# Reading a nanobody interface on a BON domain protein

The surface our binder covers is mostly loop: an extended, largely hydrophobic stretch near the target's N terminus, and beside it a helix and neighbouring turns bearing acidic side chains. The target is a BON domain-containing protein from Planctomycetaceae, possibly just one domain of it.

Here is the target: MSATLFVPGPEVLAEQIELAVQSKTGGRVRGLRVHVIDGCVIISGRTSTYYNKQLVTHAAMEAADDALVMNEVEVC

And here is the starting nanobody: QVQLQESGGGLVQAGGSLRLSCAASGGISGIYGVAWFRQAPGKAREFAAGINLYFGNKDYEDSVKGRFTISRDNAKNTMYLQMNSLKPEDTAVYYCAASSGRSSGARIDEEEYDYWGKGTQVTVSS

Co-folded model of the target and the binder:
């Protein structure tokens, strides 16, 4: 019998996206939270630049192919 | 090569319940979508319920919505279909199907499912 055949579910996907975002942004997103709900990836937190906010979306899309990404990170 | 095995079918009176199981084995990791199809005598096979394993969304054919619930247990590589309030019209062979293709949807075209079980008979009597 082979290993687990079903891909990891939305909770594991959220964790993978969080790690990807932290890596891509160098930890510059404070209060980072990722939720996967009904096929949508919702990301919240705070960062200082729009560049870092854009990196969040890029990291999430790389980690979760074909996901609908809602980037709710605040630039403040 | 992924193999799918359905179980849990049988004869039940109208209003009753059954739980179908679909166990996956063999092959390599990478199943993104699973669904139940059903085929009544003399009719085309039709979608009943589906789940996108990656995003967790589910979809149901209108005639079973609210009565059927699809779920999964990743540790056991098993998908379930809980069928409540069964009607004679639910009588059919139920097929488990799985897809290795990535998608955002819980219902995809029948041709997109790569692996199919042999089916399990569900018969709902009056």
């Amino acid at each position: 019998m082979s290993a687990t055949l079903f891909v990891p579910g939305p909770e594991v996907l959220a964790e993978q996206i969080e790690l990807a975002v932290q890596s891509k942004t160098g930890g510059r997103v404070r209060g980072l939270r990722v939720h996967v709900i009904d096929g949508c990836v919702i990301i919240s937190g705070r960062t200082s630049t729009y560049y870092n906010k854009q990196l969040v979306t890029h990291a999430a899309m790389e980690a979760a192919d074909d996901a609908l990404v809602m980037n709710e990170v605040e630039v403040c | 090569q992924v193999q799918l095995q359905e179980s849990g079918g049988g004869l039940v009176q109208a209003g009753g319940s059954l739980r179908l199981s679909c166990a996956a084995s063999g092959g390599i990791s990478g199943i993104y979508g699973v669904a139940w199809f059903r085929q009544a005598p003399g009719k085309a096979r039709e979608f009943a319920a589906g789940i996108n394993l990656y995003f967790g969304n589910k979809d149901y054919e209108d005639s079973v919505k609210g009565r059927f619930t699809i779920s999964r247990d990743n540790a056991k590589n098993t998908m379930y279909l809980q069928m409540n309030s069964l009607k004679p019209e639910d009588t059919a062979v139920y097929y488990c199907a799985a897809s290795s293709g990535r998608s955002s949807g819980a219902r995809i075209d029948e041709e997109e499912y790569d692996y199919w079980g042999k089916g399990t008979q569900v018969t709902v009597s009056s």

Numbering runs sequentially along each chain, not by an antibody scheme. All the structures and outcomes we discuss are computed predictions, and none has been measured.

At the outset, the binder's CDR1 pairs backbone to backbone with target L5 and V7, while CDR1, CDR2 and framework residues surround target F6. CDR2 also lies against target L13, and CDR3 reaches target D65. Each trial modifies the best design so far, which we call the incumbent.

## Trial 1: Position 103

With S to N at position 103, the binder is expected to bind about as tightly as before. This CDR3 serine has no steady target contact. The variant's pose is uncertain, so we cannot say what the asparagine does, and we keep the starting design.

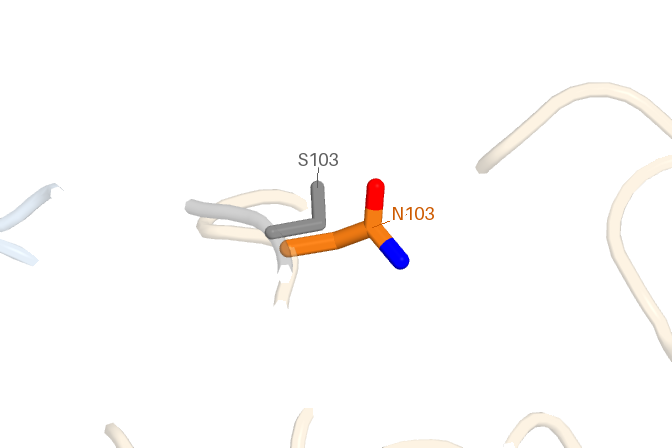
S to N at position 103, with no target residue near enough to draw; close-ups show old side chains in gray, new ones in orange and target residues in blue. In every panel, a dashed line is a polar contact in that particular model; the discussion ignores those that don't recur across predictions.

## Trial 2: Position 54

Once we substitute Y to R at position 54, the predicted grip is far tighter. In CDR2, the tyrosine rests against target V7 and L13. Arginine keeps the L13 contact, hydrogen bonds to the backbone of target A63 and forms a salt bridge with target D65. Its long stem and charged tip seem to suit this border between hydrophobic and acidic surface. Framework N77 also gains a hydrogen bond to the backbone of target F6. This becomes the incumbent.

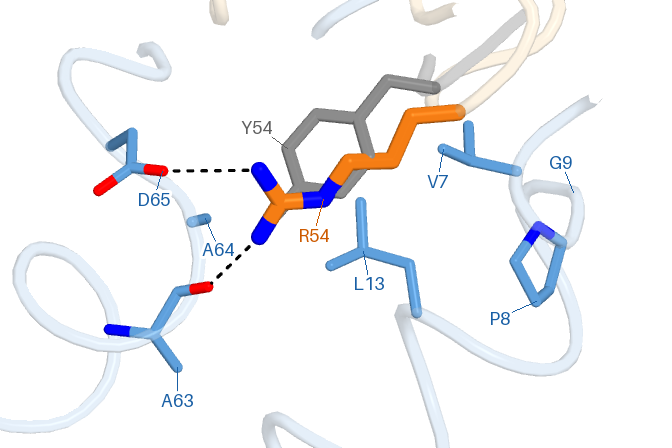
Y to R at position 54, with target V7, L13, A63 and D65.

## Trial 3: Positions 53 and 56

The variant with L to Y at position 53 and G to Y at position 56 falls far below the incumbent in predicted binding. In CDR2, the leucine sits against target F6 and the glycine grazes target P10. The variant has no reliable pose. Added bulk may be the trouble, but this pair cannot tell us where.

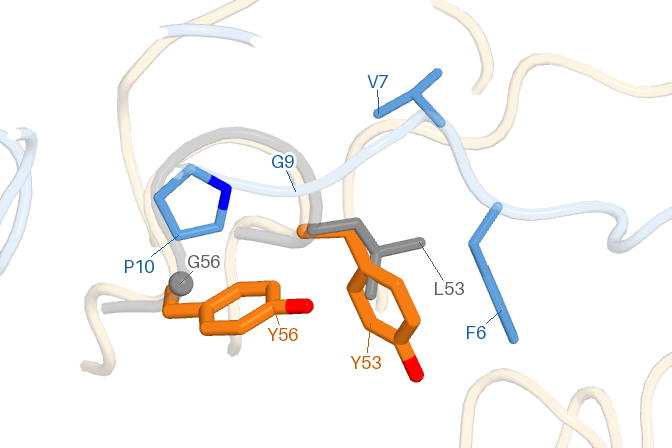
L to Y at position 53 and G to Y at position 56, with target F6, V7, G9 and P10.

## Trial 4: Position 31

With I to T at position 31, we expect weaker binding. Threonine preserves CDR1's backbone pairing with target L5 and V7 and still touches target F6, but loses isoleucine's packing against L5. Framework N74 and N77 also lose hydrogen bonds to the backbones of target V7 and F6, respectively. The larger, nonpolar side chain probably helps seat this whole stretch, and it stays.

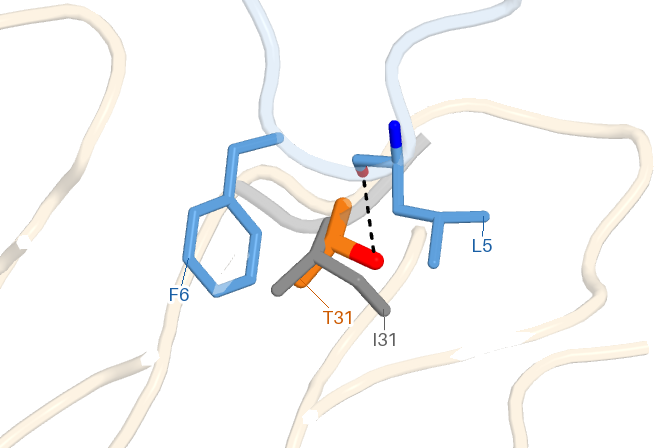
I to T at position 31, with target L5 and F6.

## Trial 5: Position 34

Once V to W at position 34 is made, the modelled hold on the target is far looser. This CDR1 valine lines the pocket around target F6. With tryptophan, no dependable pose emerges; plausibly its large rings take up room that F6 needs. We keep valine.

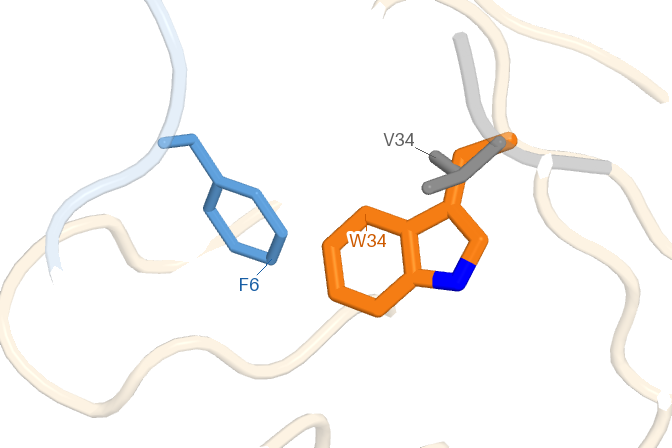
V to W at position 34, with target F6.

## Trial 6: Position 28

The variant with I to V at position 28 parallels the incumbent in predicted binding. Neither side chain at this CDR1 site makes steady contact with the target, so removing a methyl group apparently matters little. The incumbent stands.

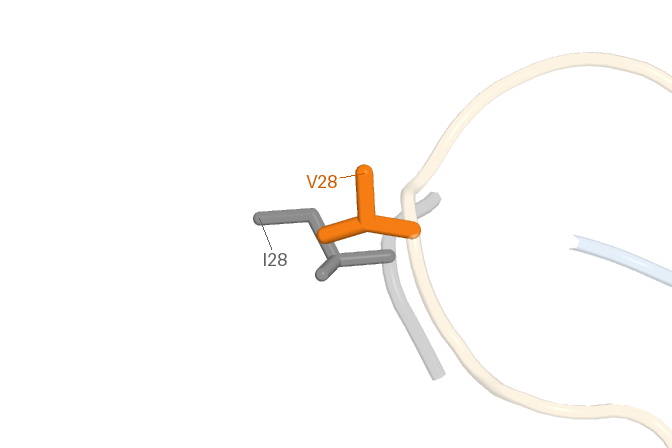
I to V at position 28, with no target residue close enough to show.

## Trial 7: Position 109

With D to P at position 109, expected binding is essentially unchanged. Proline removes a charge and restricts the CDR3 backbone, but neither residue engages the target consistently. We leave the aspartate in place.

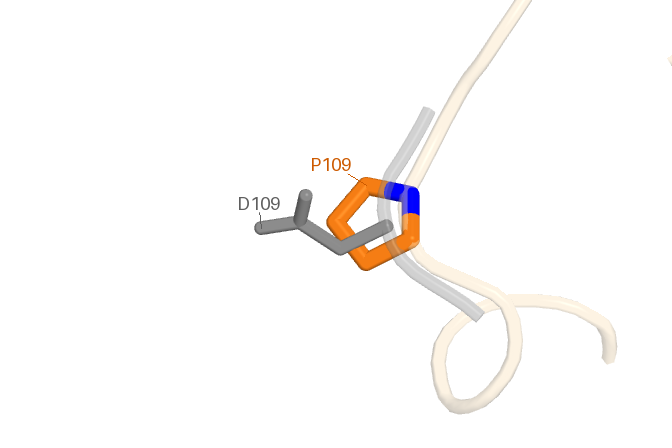
D to P at position 109, with no target residue within drawing range.

## Trial 8: Positions 27 and 57

Once we combine G to K at position 27 with N to F at position 57, the predicted grip weakens greatly. The CDR1 glycine only brushes target L5, while the CDR2 asparagine lies against target D38 and G39. A phenyl ring may suit that acidic turn poorly, but with two substitutions and no trustworthy pose we cannot assign blame. Both are dropped.

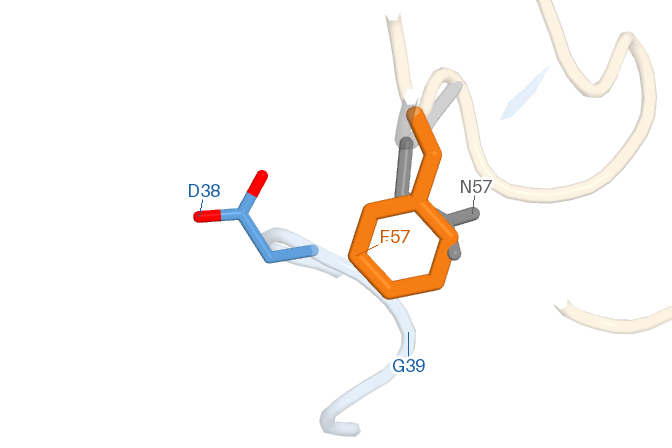
N to F at position 57, with target D38 and G39.

## Trial 9: Position 53

The variant carrying only L to Y at position 53 is predicted to underperform the incumbent by a wide margin. Leucine's packing on target F6 gives way to an unresolved pose. So this substitution alone is enough to produce a loss like that in trial 3, perhaps because tyrosine's rigid ring and hydroxyl fit the pocket poorly. Leucine stays.

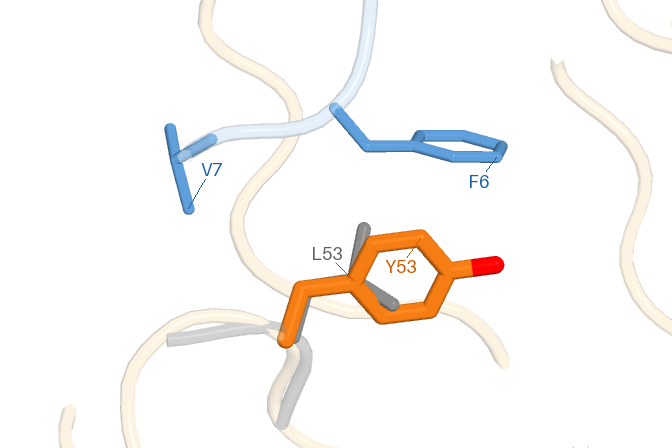
L to Y at position 53, with target F6 and V7.

## Trial 10: Position 105

With G to R at position 105, the binder is expected to bind more tightly. Glycine has no steady contact, whereas arginine forms a salt bridge with target D66. Its CDR3 neighbour S104 now hydrogen bonds to D66 too, through both backbone and side chain. The charge pairing seems to draw the loop onto the target, and we carry it forward.

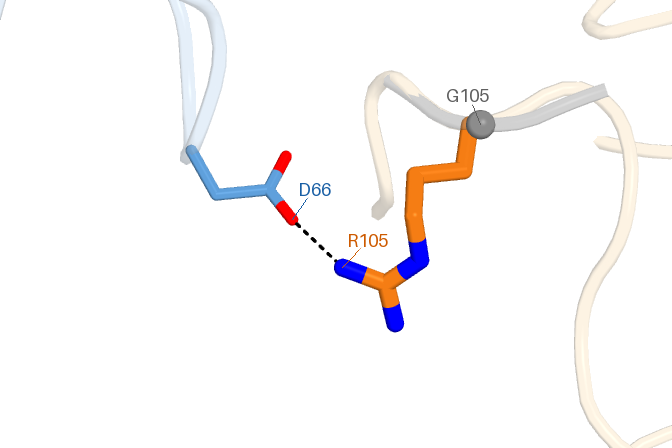
G to R at position 105, with target D66.

## Trial 11: Positions 55 and 102

Once F to A at position 55 and R to H at position 102 are made, the computed grip is much looser. The CDR2 phenylalanine covers target L13, V36, G39, A64 and A67; alanine offers only a backbone hydrogen bond to G39. In CDR3, histidine scarcely reaches target D65, where arginine makes a salt bridge.

Binder S103 and S104 find new hydrogen bonds, but S104 loses one to target D66, and framework R72 leaves target F6. Either substitution could explain the loss, and we adopt neither.

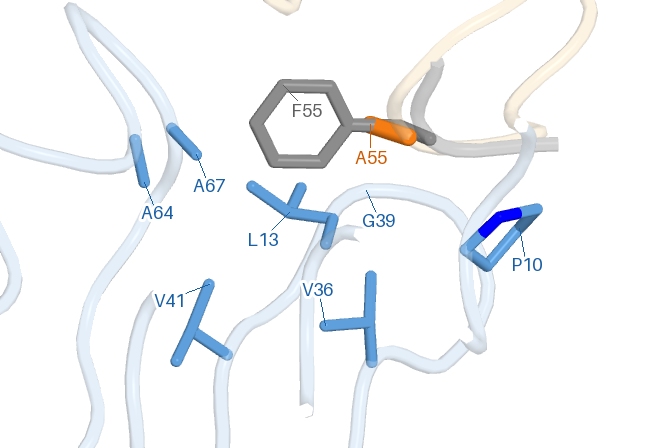
F to A at position 55, with target L13, V36, G39, A64 and A67.

## Trial 12: Position 28

The variant with I to S at position 28 roughly matches the incumbent in modelled binding. Isoleucine now skims target T4 and L5, and serine skims only L5. Hydrophobic bulk seems dispensable at this edge, and the incumbent remains.

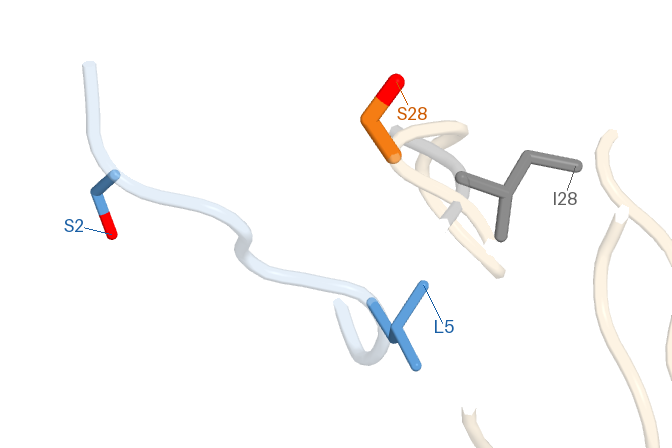
I to S at position 28, with target S2 and L5.

## Trial 13: Position 104

With S to G at position 104, predicted binding is weaker. Serine hydrogen bonds to target D66 and nestles against D66 and A67, while glycine keeps no steady contact. Losing the hydroxyl and adding flexibility probably loosen this part of CDR3. We retain serine.

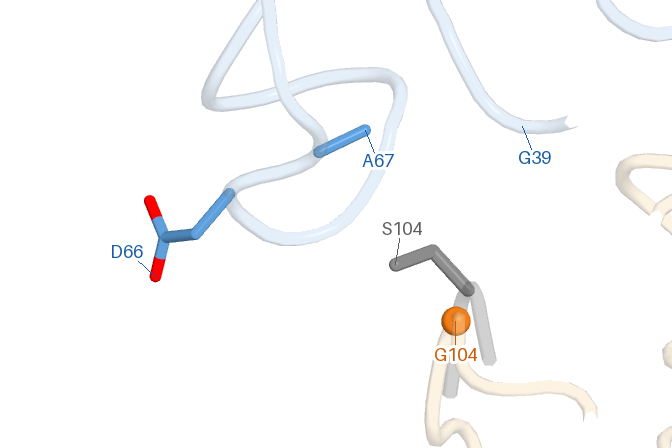
S to G at position 104, with target D66 and A67.

## Trial 14: Positions 30 and 103

Once G to P at position 30 joins S to N at position 103, the binder is predicted to grip more tightly. Before and after, position 30 just grazes target L5 and V7, and position 103 grazes target D65 and D66. Framework M79 newly packs against target F6.

The local contacts do not explain the gain. Proline may stiffen CDR1, and the asparagine looked neutral in trial 1, but that was a different background, so we credit the pair. Both enter the incumbent.

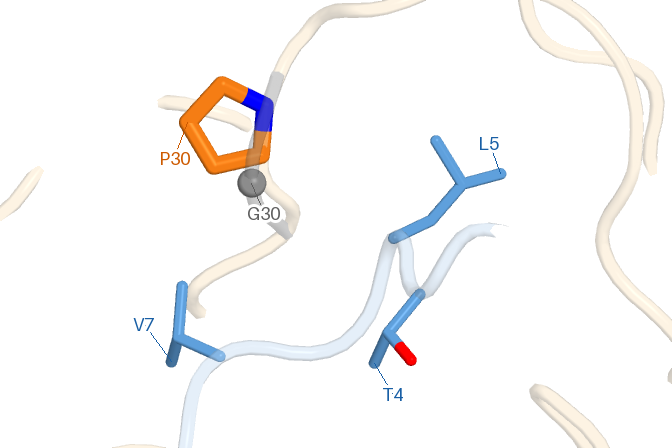
G to P at position 30, with target T4, L5 and V7.

## Trial 15: Positions 30 and 53

The variant with P to R at position 30 and L to R at position 53 trails the incumbent badly in predicted binding. Proline's light contact with target L5 and V7 and leucine's packing on target F6 give way to an uncertain pose. A charge in the hydrophobic pocket is a plausible cause, though neither substitution is isolated. We discard both.

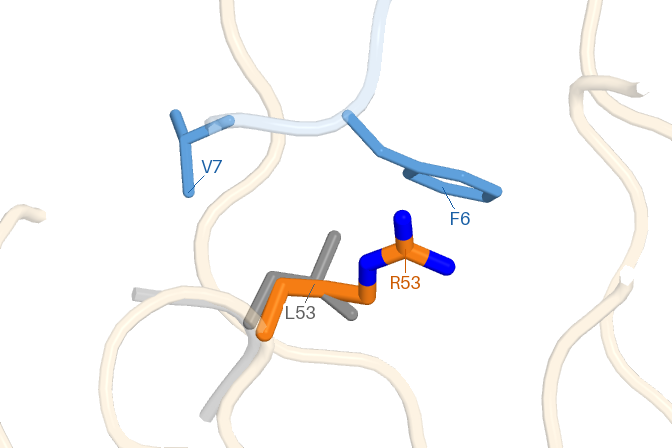
L to R at position 53, with target F6 and V7.

## Trial 16: Position 28

With I to V at position 28, now on the newer background, we expect about the same binding. Both residues only brush target L5, consistent with a tolerant site on the rim. Isoleucine stays.

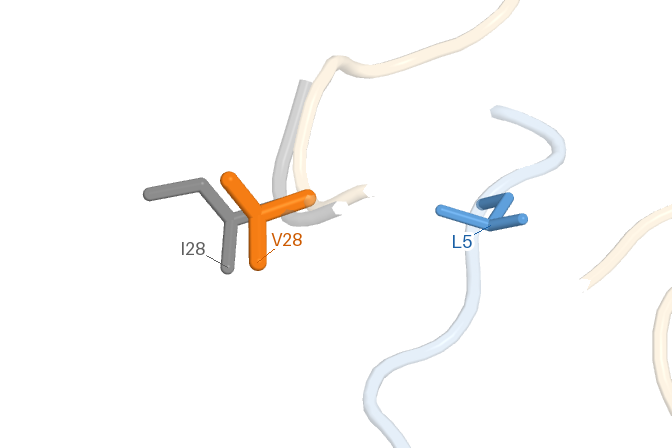
I to V at position 28, with target L5.

## Trial 17: Positions 56 and 105

Once we make G to L at position 56 and R to N at position 105, the predicted hold is far weaker. Leucine packs against target P10, which glycine only grazes, but asparagine gives up the salt bridge to target D66. Binder S104 loses its hydrogen bonds to D66, and framework M79 leaves target F6.

New hydrogen bonds, from binder R54 to target Q16 and from S104 to the backbone of target D65, do not compensate. The lost arginine fits trial 10, yet leucine may contribute too. Neither substitution is kept.

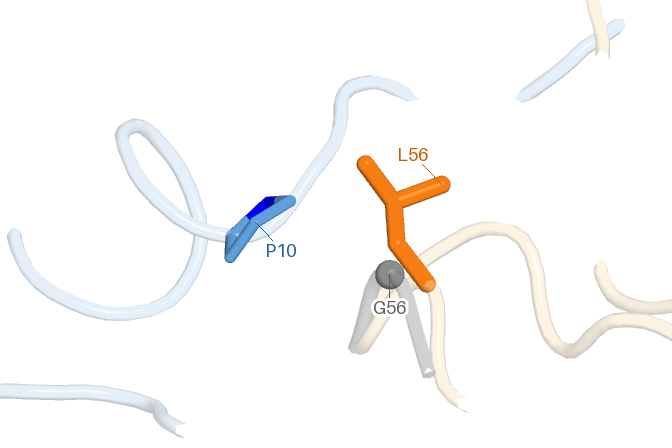
G to L at position 56, with target P10.

## Trial 18: Position 58

The variant with K to T at position 58 is level with the incumbent in predicted binding. Neither residue at this CDR2 site touches the target steadily, so the charge appears unimportant. The incumbent is unchanged.

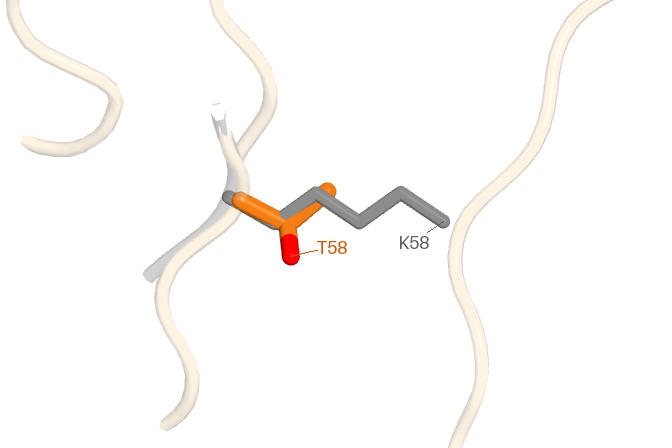
K to T at position 58, with no target residue near enough to appear.

## What this target wants

Our best design comes from trial 14 and carries G to P at position 30, Y to R at position 54, S to N at position 103 and G to R at position 105. Its interface is confidently modelled, and it is predicted to bind far better than the starting nanobody.

Here is its sequence: QVQLQESGGGLVQAGGSLRLSCAASGGISPIYGVAWFRQAPGKAREFAAGINLRFGNKDYEDSVKGRFTISRDNAKNTMYLQMNSLKPEDTAVYYCAASSGRNSRARIDEEEYDYWGKGTQVTVSS

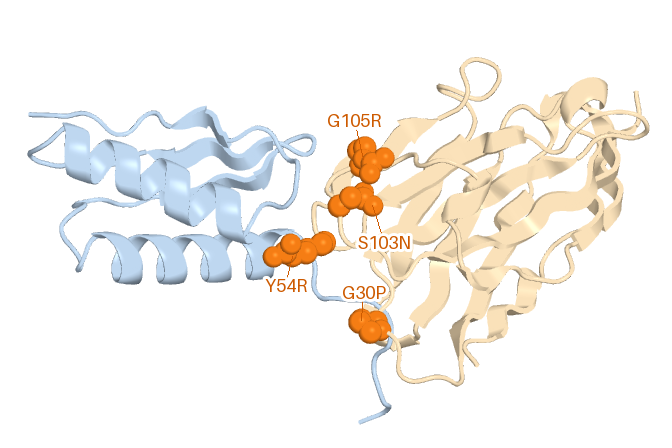
The final complex, with the target in pale blue, the binder in pale orange and side chains that differ from the start as orange spheres.

The predictions favor a snug hydrophobic pocket for target F6, lined by binder I31, V34 and L53 with help from the framework. Around it, binder I31, N74 and N77 hydrogen bond to the target's extended backbone. Binder F55 covers the hydrophobic patch around target L13, although it is never tested alone.

On the acidic side, they favor long, positive side chains: binder R54 and R102 at target D65, and binder R105 at target D66, supported by the small hydroxyl side chain of S104. Proline at binder position 30 and asparagine at 103 are favored as a pair, while positions 28, 58 and 109 tolerate the substitutions tried.

The predictions argue against large aromatics at binder positions 34 and 53, a smaller polar residue at 31 and glycine at 104. With less certainty, since these come in pairs, they also discourage charge at 53, bulk at 56 or 57, and giving up F55 or the CDR3 arginines.